Biochemist: The target is a DUF2383 domain-containing protein from Burkholderiales: MLQHREIKKRFARIEREIEEAEIGCRSDATLPQQLKDCVMRWKRNSDEMKSLLDTENFARVAEYVDNMEQIGEQAETALRANVGVDDNLRRSVVHAHSELSYLKKKLH

The starting nanobody, numbered sequentially along its chain, is: QVQLVESGGGLAQAGGSLRLSCAASGRTYSITLMAWFRQPPGKEREFVAAGRWSSGRTYYADSVKGRFTISRDNAKNTVYLQMNSLKPEDTAVYYCAASLGIEYENEESYEYWGQGTQVTVSS

Predicted structure:
Amino acid sequence: MLQHREIKKRFARIEREIEEAEIGCRSDATLPQQLKDCVMRWKRNSDEMKSLLDTENFARVAEYVDNMEQIGEQAETALRANVGVDDNLRRSVVHAHSELSYLKKKLH
Amino acid sequence: QVQLVESGGGLAQAGGSLRLSCAASGRTYSITLMAWFRQPPGKEREFVAAGRWSSGRTYYADSVKGRFTISRDNAKNTVYLQMNSLKPEDTAVYYCAASLGIEYENEESYEYWGQGTQVTVSS
Repeated sequence: MLQHREIKKRFARIEREIEEAEIGCRSDATLPQQLKDCVMRWKRNSDEMKSLLDTENFARVAEYVDNMEQIGEQAETALRANVGVDDNLRRSVVHAHSELSYLKKKLH
Repeated sequence: QVQLVESGGGLAQAGGSLRLSCAASGRTYSITLMAWFRQPPGKEREFVAAGRWSSGRTYYADSVKGRFTISRDNAKNTVYLQMNSLKPEDTAVYYCAASLGIEYENEESYEYWGQGTQVTVSS
């Protein structure tokens, strides 16, 4: 079981990668719509989770991580279907999803 | 964009039942959460029920637990609110809402709203 401070630390890394992905999506209007929708959903859920963590509310963290990990799977499906996605954006998506997968496993 | 259209409102007697429907159209694959809110006469809009689009998890305001049931028909992109054991206090305009997130009680977290449907419960 992860300590609350480790959850916050790992989530901060996920937030940064999602923000990088969001910037990448705004910079390129030609990206697949599925990928852009996933990043938009990620950003919204990340903001909601940040508000909870800022108030020391850990009750729904596992639910948020599960939802965000599912979004990550959808985003990686969109990446596999489109080989032209920028490498920086691809890396941000893959890294954020990897961190979410780790949290999901540790939060049971 | 997502459009939400409610139907099924009307007049009921106390103890009776109604079923509300909310049909979603547009880019519905981005929706994570669907909810019902209500605005009683002269009061602020309040949370009633919500359901997760993919997981089936549901949430209810204490005042409706055991009486109301939210459900979904995936084939029709439609969410229902089955309202049983109606009370005069349930009289309100009922709104369907949809969100990209999973915060369910705060109306400010919902991006899309229907026009509302009137429910009136008489004694």

Where does it sit?

Structural biologist: On a mostly helical surface spanning target Gln33 to Glu48 and Glu63 to Gln74, plus Arg60 in a loop. All structures and binding effects here are computed, not measured.

Biochemist: The backbone of binder Ser109, in CDR3, hydrogen-bonds to target Arg44. How does S109I change affinity?

Structural biologist: It probably lowers it sharply. No reliable pose emerges, so I can only guess that a branched side chain crowds or distorts the loop.

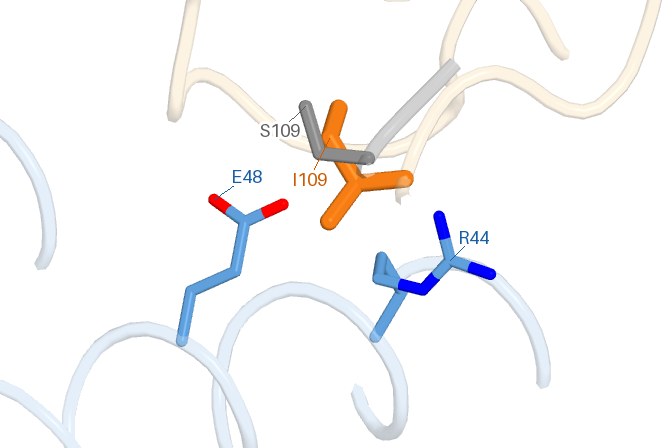
S109I near target Arg44 and Glu48, with the old side chain gray, the new one orange and target residues blue. Dashes in these pictures mark polar contacts in a single prediction; the text follows the consensus of the predictions, so the two can differ.

Biochemist: In CDR3, Leu100 lies against target Met40, Arg41 and Arg44, while Glu103 rests on target Glu48 and bonds through its backbone to Glu48 and Tyr64. What does L100S+E103Y do?

Structural biologist: It greatly reduces predicted affinity, leaving no trustworthy pose. Losing leucine's packing is a plausible cause, but the two changes can't be separated.

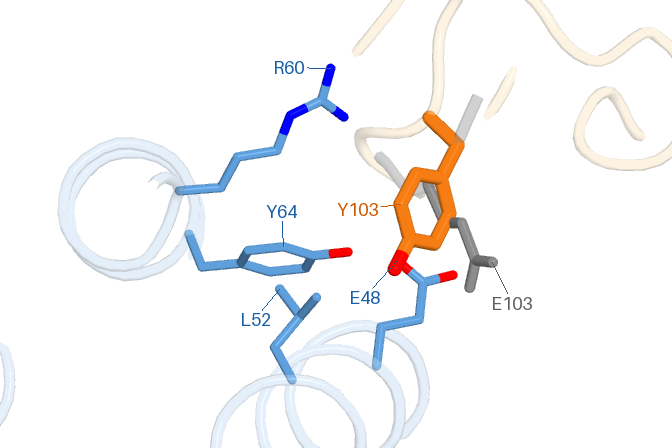
E103Y beside target Glu48, Leu52, Arg60 and Tyr64.

Biochemist: CDR3's Glu111 forms a salt bridge with target Arg44. Would E111D make a stronger or weaker binder?

Structural biologist: Stronger, by prediction, so it becomes the parent. Aspartate keeps the bridge, and its shorter side chain may hold the charge in place with less flexibility.

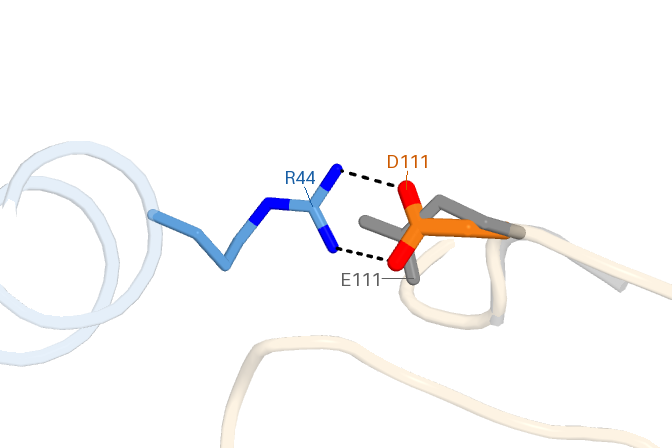
E111D facing target Arg44.

Biochemist: Thr32 in CDR1 grazes target Arg41 and Asn67, and Ser54 in CDR2 grazes Gln70. Would I regret ordering T32K+S54N?

Structural biologist: Probably; predicted binding is far worse, with no dependable pose. A long, positive lysine beside target Arg41 is suspect, though this pair alone can't establish that.

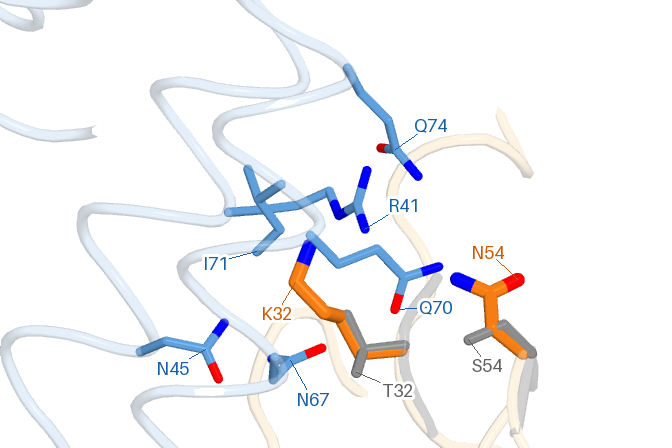
T32K+S54N laid onto the parent's pose, near target Arg41, Asn45, Asn67, Gln70, Ile71 and Gln74.

Biochemist: CDR2's Arg57 bridges to target Glu63 in the starting design, but only brushes it in this parent. Is R57L a worse binder?

Structural biologist: Yes, it is predicted to be, so Arg57 stays. Leucine brushes Glu63 too, so the contacts explain little; a favorable attraction between charges may be lost.

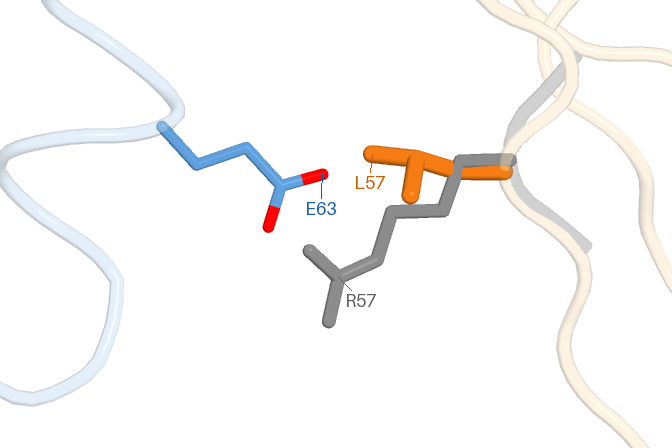
R57L near target Glu63.

Biochemist: Ile102 in CDR3 contacts target Arg60, Glu63 and Tyr64, with backbone hydrogen bonds to Glu48 and Arg60. Is I102L likely to strengthen binding?

Structural biologist: Yes, likely, and it is carried forward. Both backbone bonds remain, and the side chain now nestles against Glu63, Tyr64 and Asn67. Branching farther from the backbone seems to fit this patch better.

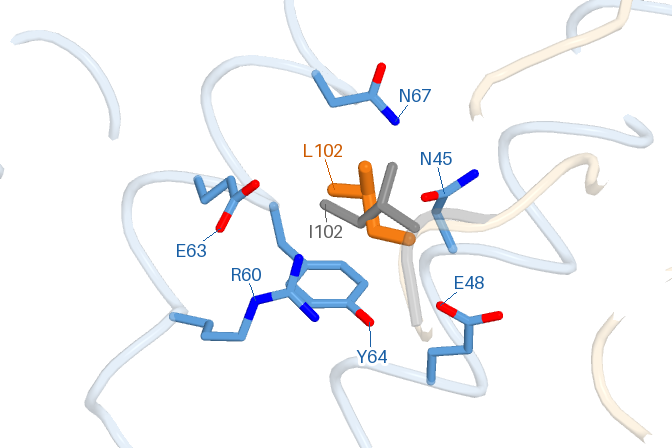
I102L among target Asn45, Glu48, Arg60, Glu63, Tyr64 and Asn67.

Biochemist: CDR2's Tyr59 hydrogen-bonds to target Arg60 and Glu63. How does Y59W change affinity?

Structural biologist: It probably leaves it unchanged, so the parent stands. Tryptophan only skims both residues, while binder Ser30 settles against target Arg41 and binder Arg57 nears the like-charged Arg60. The tyrosine's bonds may be dispensable, or their loss offset.

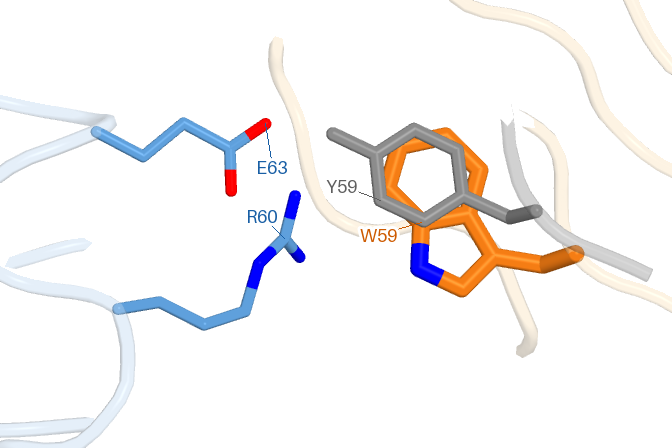
Y59W beside target Arg60 and Glu63.

Biochemist: Binder Glu103 bonds through its backbone to target Glu48 and Tyr64, with its charge close to Glu48's. What does E103R do?

Structural biologist: It leaves predicted affinity about the same, and isn't kept. Arginine lies against Glu48 without a salt bridge, and both backbone bonds persist. Those bonds apparently matter more than the charge.

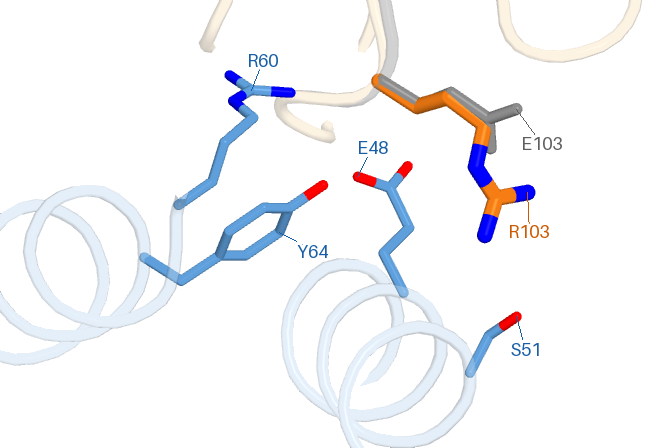
E103R near target Glu48, Ser51, Arg60 and Tyr64.

Biochemist: Next along, Tyr104 leans on target Arg60. Would Y104L be stronger or weaker?

Structural biologist: Neither; the prediction is comparable, and tyrosine stays. Leucine covers Arg60 as well, suggesting that a ring is optional. Binder Arg57, Tyr59 and Glu103 lose polar links to target Glu63, Arg60 and Tyr64 respectively, at no evident net cost.

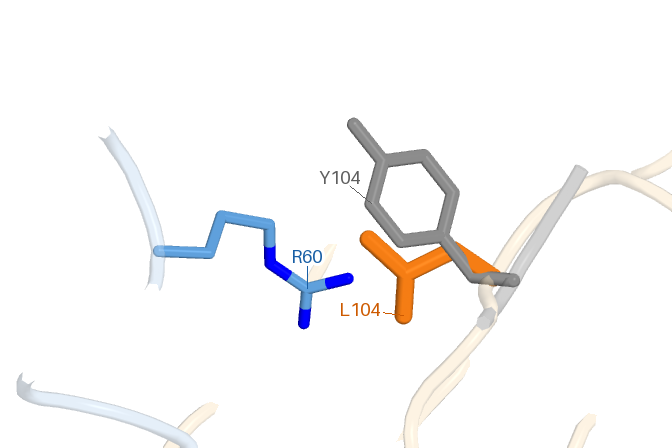
Y104L next to target Arg60.

Biochemist: CDR1's Tyr29 rests on target Asp37 and bonds through its backbone to Arg41, while binder Ser109 still holds Arg44. Would I regret Y29F+S109V?

Structural biologist: Probably; modelled binding gets much worse. Phenylalanine loses the Asp37 contact and merely grazes Arg41, while valine keeps the backbone bond. Binder Arg52 also trades a salt bridge with target Glu63 for a hydrogen bond to Asn67. Either change could be responsible: Phe29 lacks the hydroxyl, and Val109 branches like the earlier isoleucine.

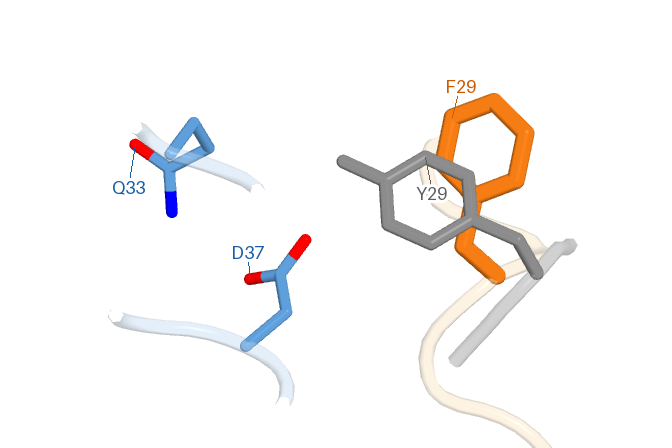
Y29F near target Gln33 and Asp37.

Biochemist: Ser30 in CDR1 has only slight contact with target Arg41. Is S30F worse than the parent?

Structural biologist: No, it is expected to bind about the same, and isn't adopted. The ring lies against target Asp37 and Arg41 and the backbone bonds to Arg41, but binder Tyr59 loses its bond to Arg60. Covering charged residues with a nonpolar ring may bring little.

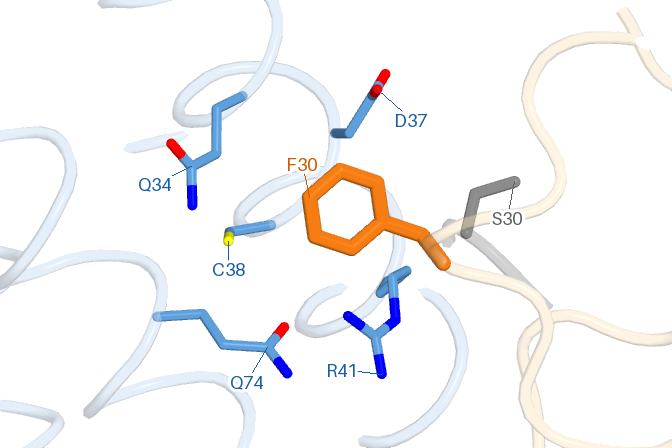
S30F near target Gln34, Asp37, Cys38, Arg41 and Gln74.

Biochemist: Binder Leu100 now sits on target Met40 and Arg44, its backbone bonded to Asn45. Is L100Y likely to strengthen binding?

Structural biologist: No, it is probably neutral, so leucine remains. Tyrosine sits on Met40 and Arg41 and keeps the Asn45 bond, while binder Ser30 gains a backbone bond to Arg41. Either large side chain seems able to cover the methionine, which serine could hardly do.

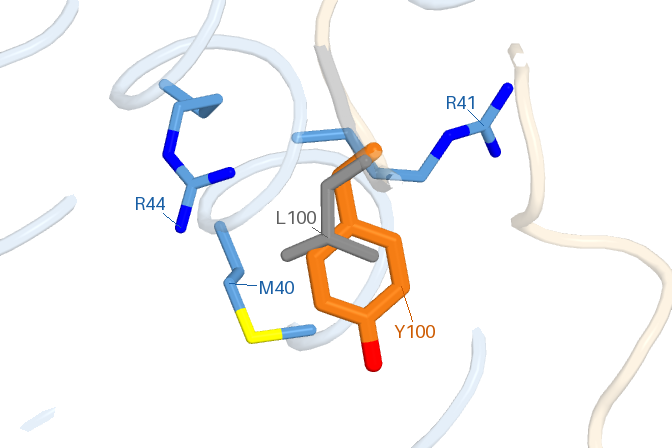
L100Y against target Met40, Arg41 and Arg44.

Biochemist: Binder Thr32 is in glancing contact with target Arg41, Asn45 and Asn67. How does T32S change affinity?

Structural biologist: It probably raises it, giving a new parent. Serine hydrogen-bonds to both Arg41 and Asn67. Removing the methyl presumably lets the hydroxyl approach them, and a tight space would also fit the poor result with lysine.

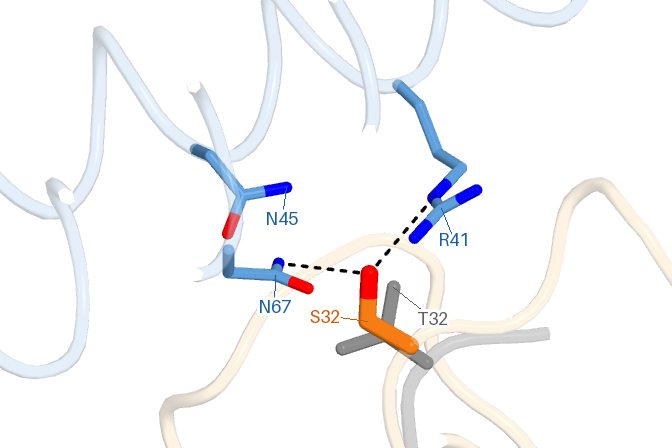
T32S among target Arg41, Asn45 and Asn67.

Biochemist: Binder Ser54 now hydrogen-bonds to target Gln70. What does S54N do by itself?

Structural biologist: It leaves predicted affinity where it was, and the parent stands. Asparagine only skims Gln70 and Gln74, so the bond seems to matter little. This also points to T32K as the trouble in the earlier pair, though the parent has since changed.

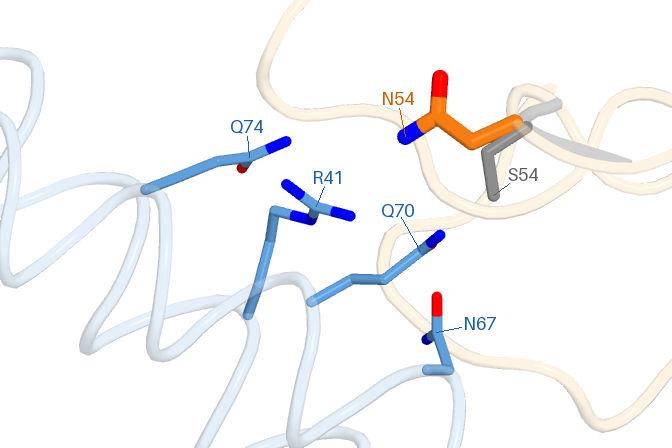
S54N near target Arg41, Asn67, Gln70 and Gln74.

Biochemist: CDR2's Arg52 is now just within reach of target Glu63, Asp66 and Asn67, and binder Ser54 bonds to Gln70. Would R52I+S54G be stronger or weaker?

Structural biologist: Stronger in the prediction, and both changes are carried forward. Isoleucine packs against Glu63, while glycine hardly reaches Gln70. Binder Ser30 gains a backbone bond to target Arg41, and Tyr59 loses its bond to Arg60. A compact side chain on glutamate's carbon atoms may serve better than a loosely held arginine, but this variant can't divide the credit.

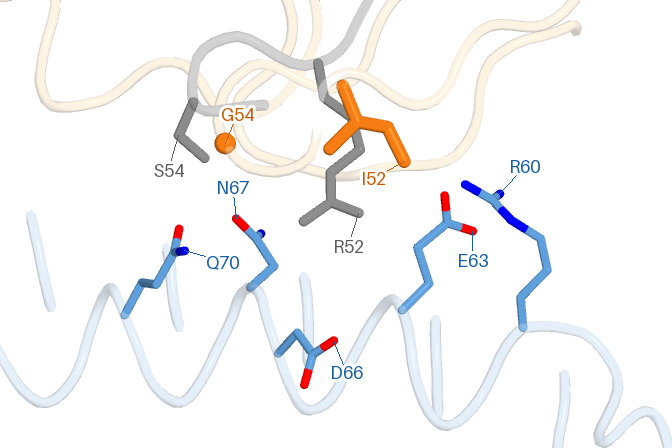
R52I+S54G near target Arg60, Glu63, Asp66, Asn67 and Gln70.

Biochemist: With binder Gly54 scarcely meeting target Gln70, would I regret G54N?

Structural biologist: Not really; predicted binding is unchanged, and glycine stays. Asparagine lies against Gln70 and hydrogen-bonds to it without apparent benefit. Since it matches serine in one parent and glycine in the next, R52I probably supplied the preceding gain.

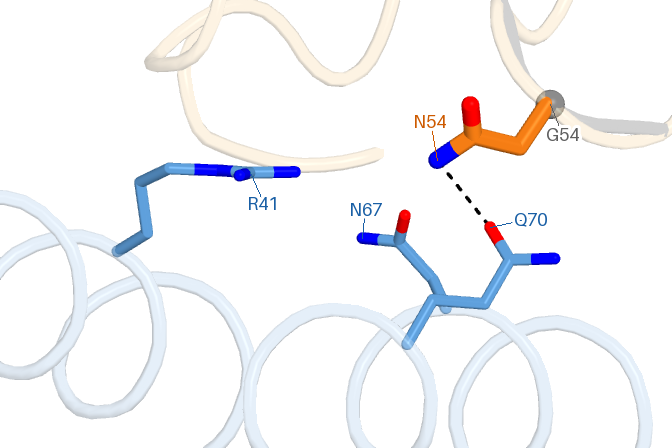
G54N near target Arg41, Asn67 and Gln70.

Biochemist: Which design is best overall?

Structural biologist: The one carrying T32S+R52I+S54G+I102L+E111D. It has a confidently modelled interface and is predicted to bind far better than the start: QVQLVESGGGLAQAGGSLRLSCAASGRTYSISLMAWFRQPPGKEREFVAAGIWGSGRTYYADSVKGRFTISRDNAKNTVYLQMNSLKPEDTAVYYCAASLGLEYENEESYDYWGQGTQVTVSS

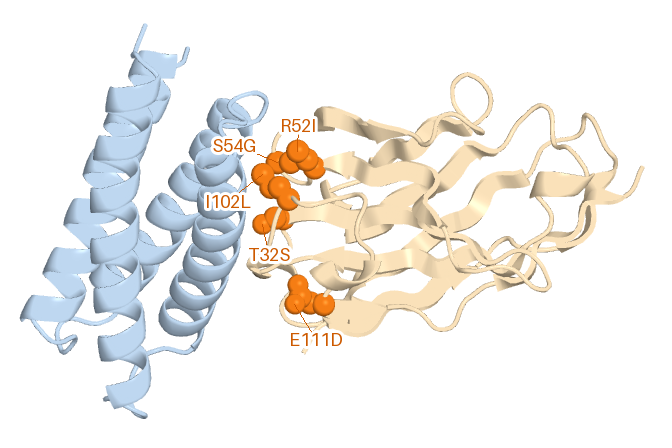
The final complex, with the target pale blue, the binder pale orange and side chains that differ from the start as orange spheres.

Biochemist: So what does this target want from a binder?

Structural biologist: The predictions favor small refinements of fit over added bulk. In CDR3, that means a large side chain at 100 over target Met40, leucine at 102 against Glu63, Tyr64 and Asn67, and aspartate at 111 paired with Arg44. Backbone bonds from 100, 102, 103 and 109 anchor the loop to target Arg44, Asn45, Glu48, Arg60 and Tyr64.

In CDR1, they favor serine at 32, bridging target Arg41 and Asn67. Binder Arg27 and Tyr29 engage target Asp37, though neither is varied alone. In CDR2, they favor isoleucine at 52 and arginine over leucine at 57, both near target Glu63. Binder positions 30, 54, 59, 103 and 104 tolerate the single substitutions tried.

They argue against isoleucine at 109 and, less certainly because these come in pairs, against lysine at 32, serine at 100, tyrosine at 103, phenylalanine at 29 and valine at 109.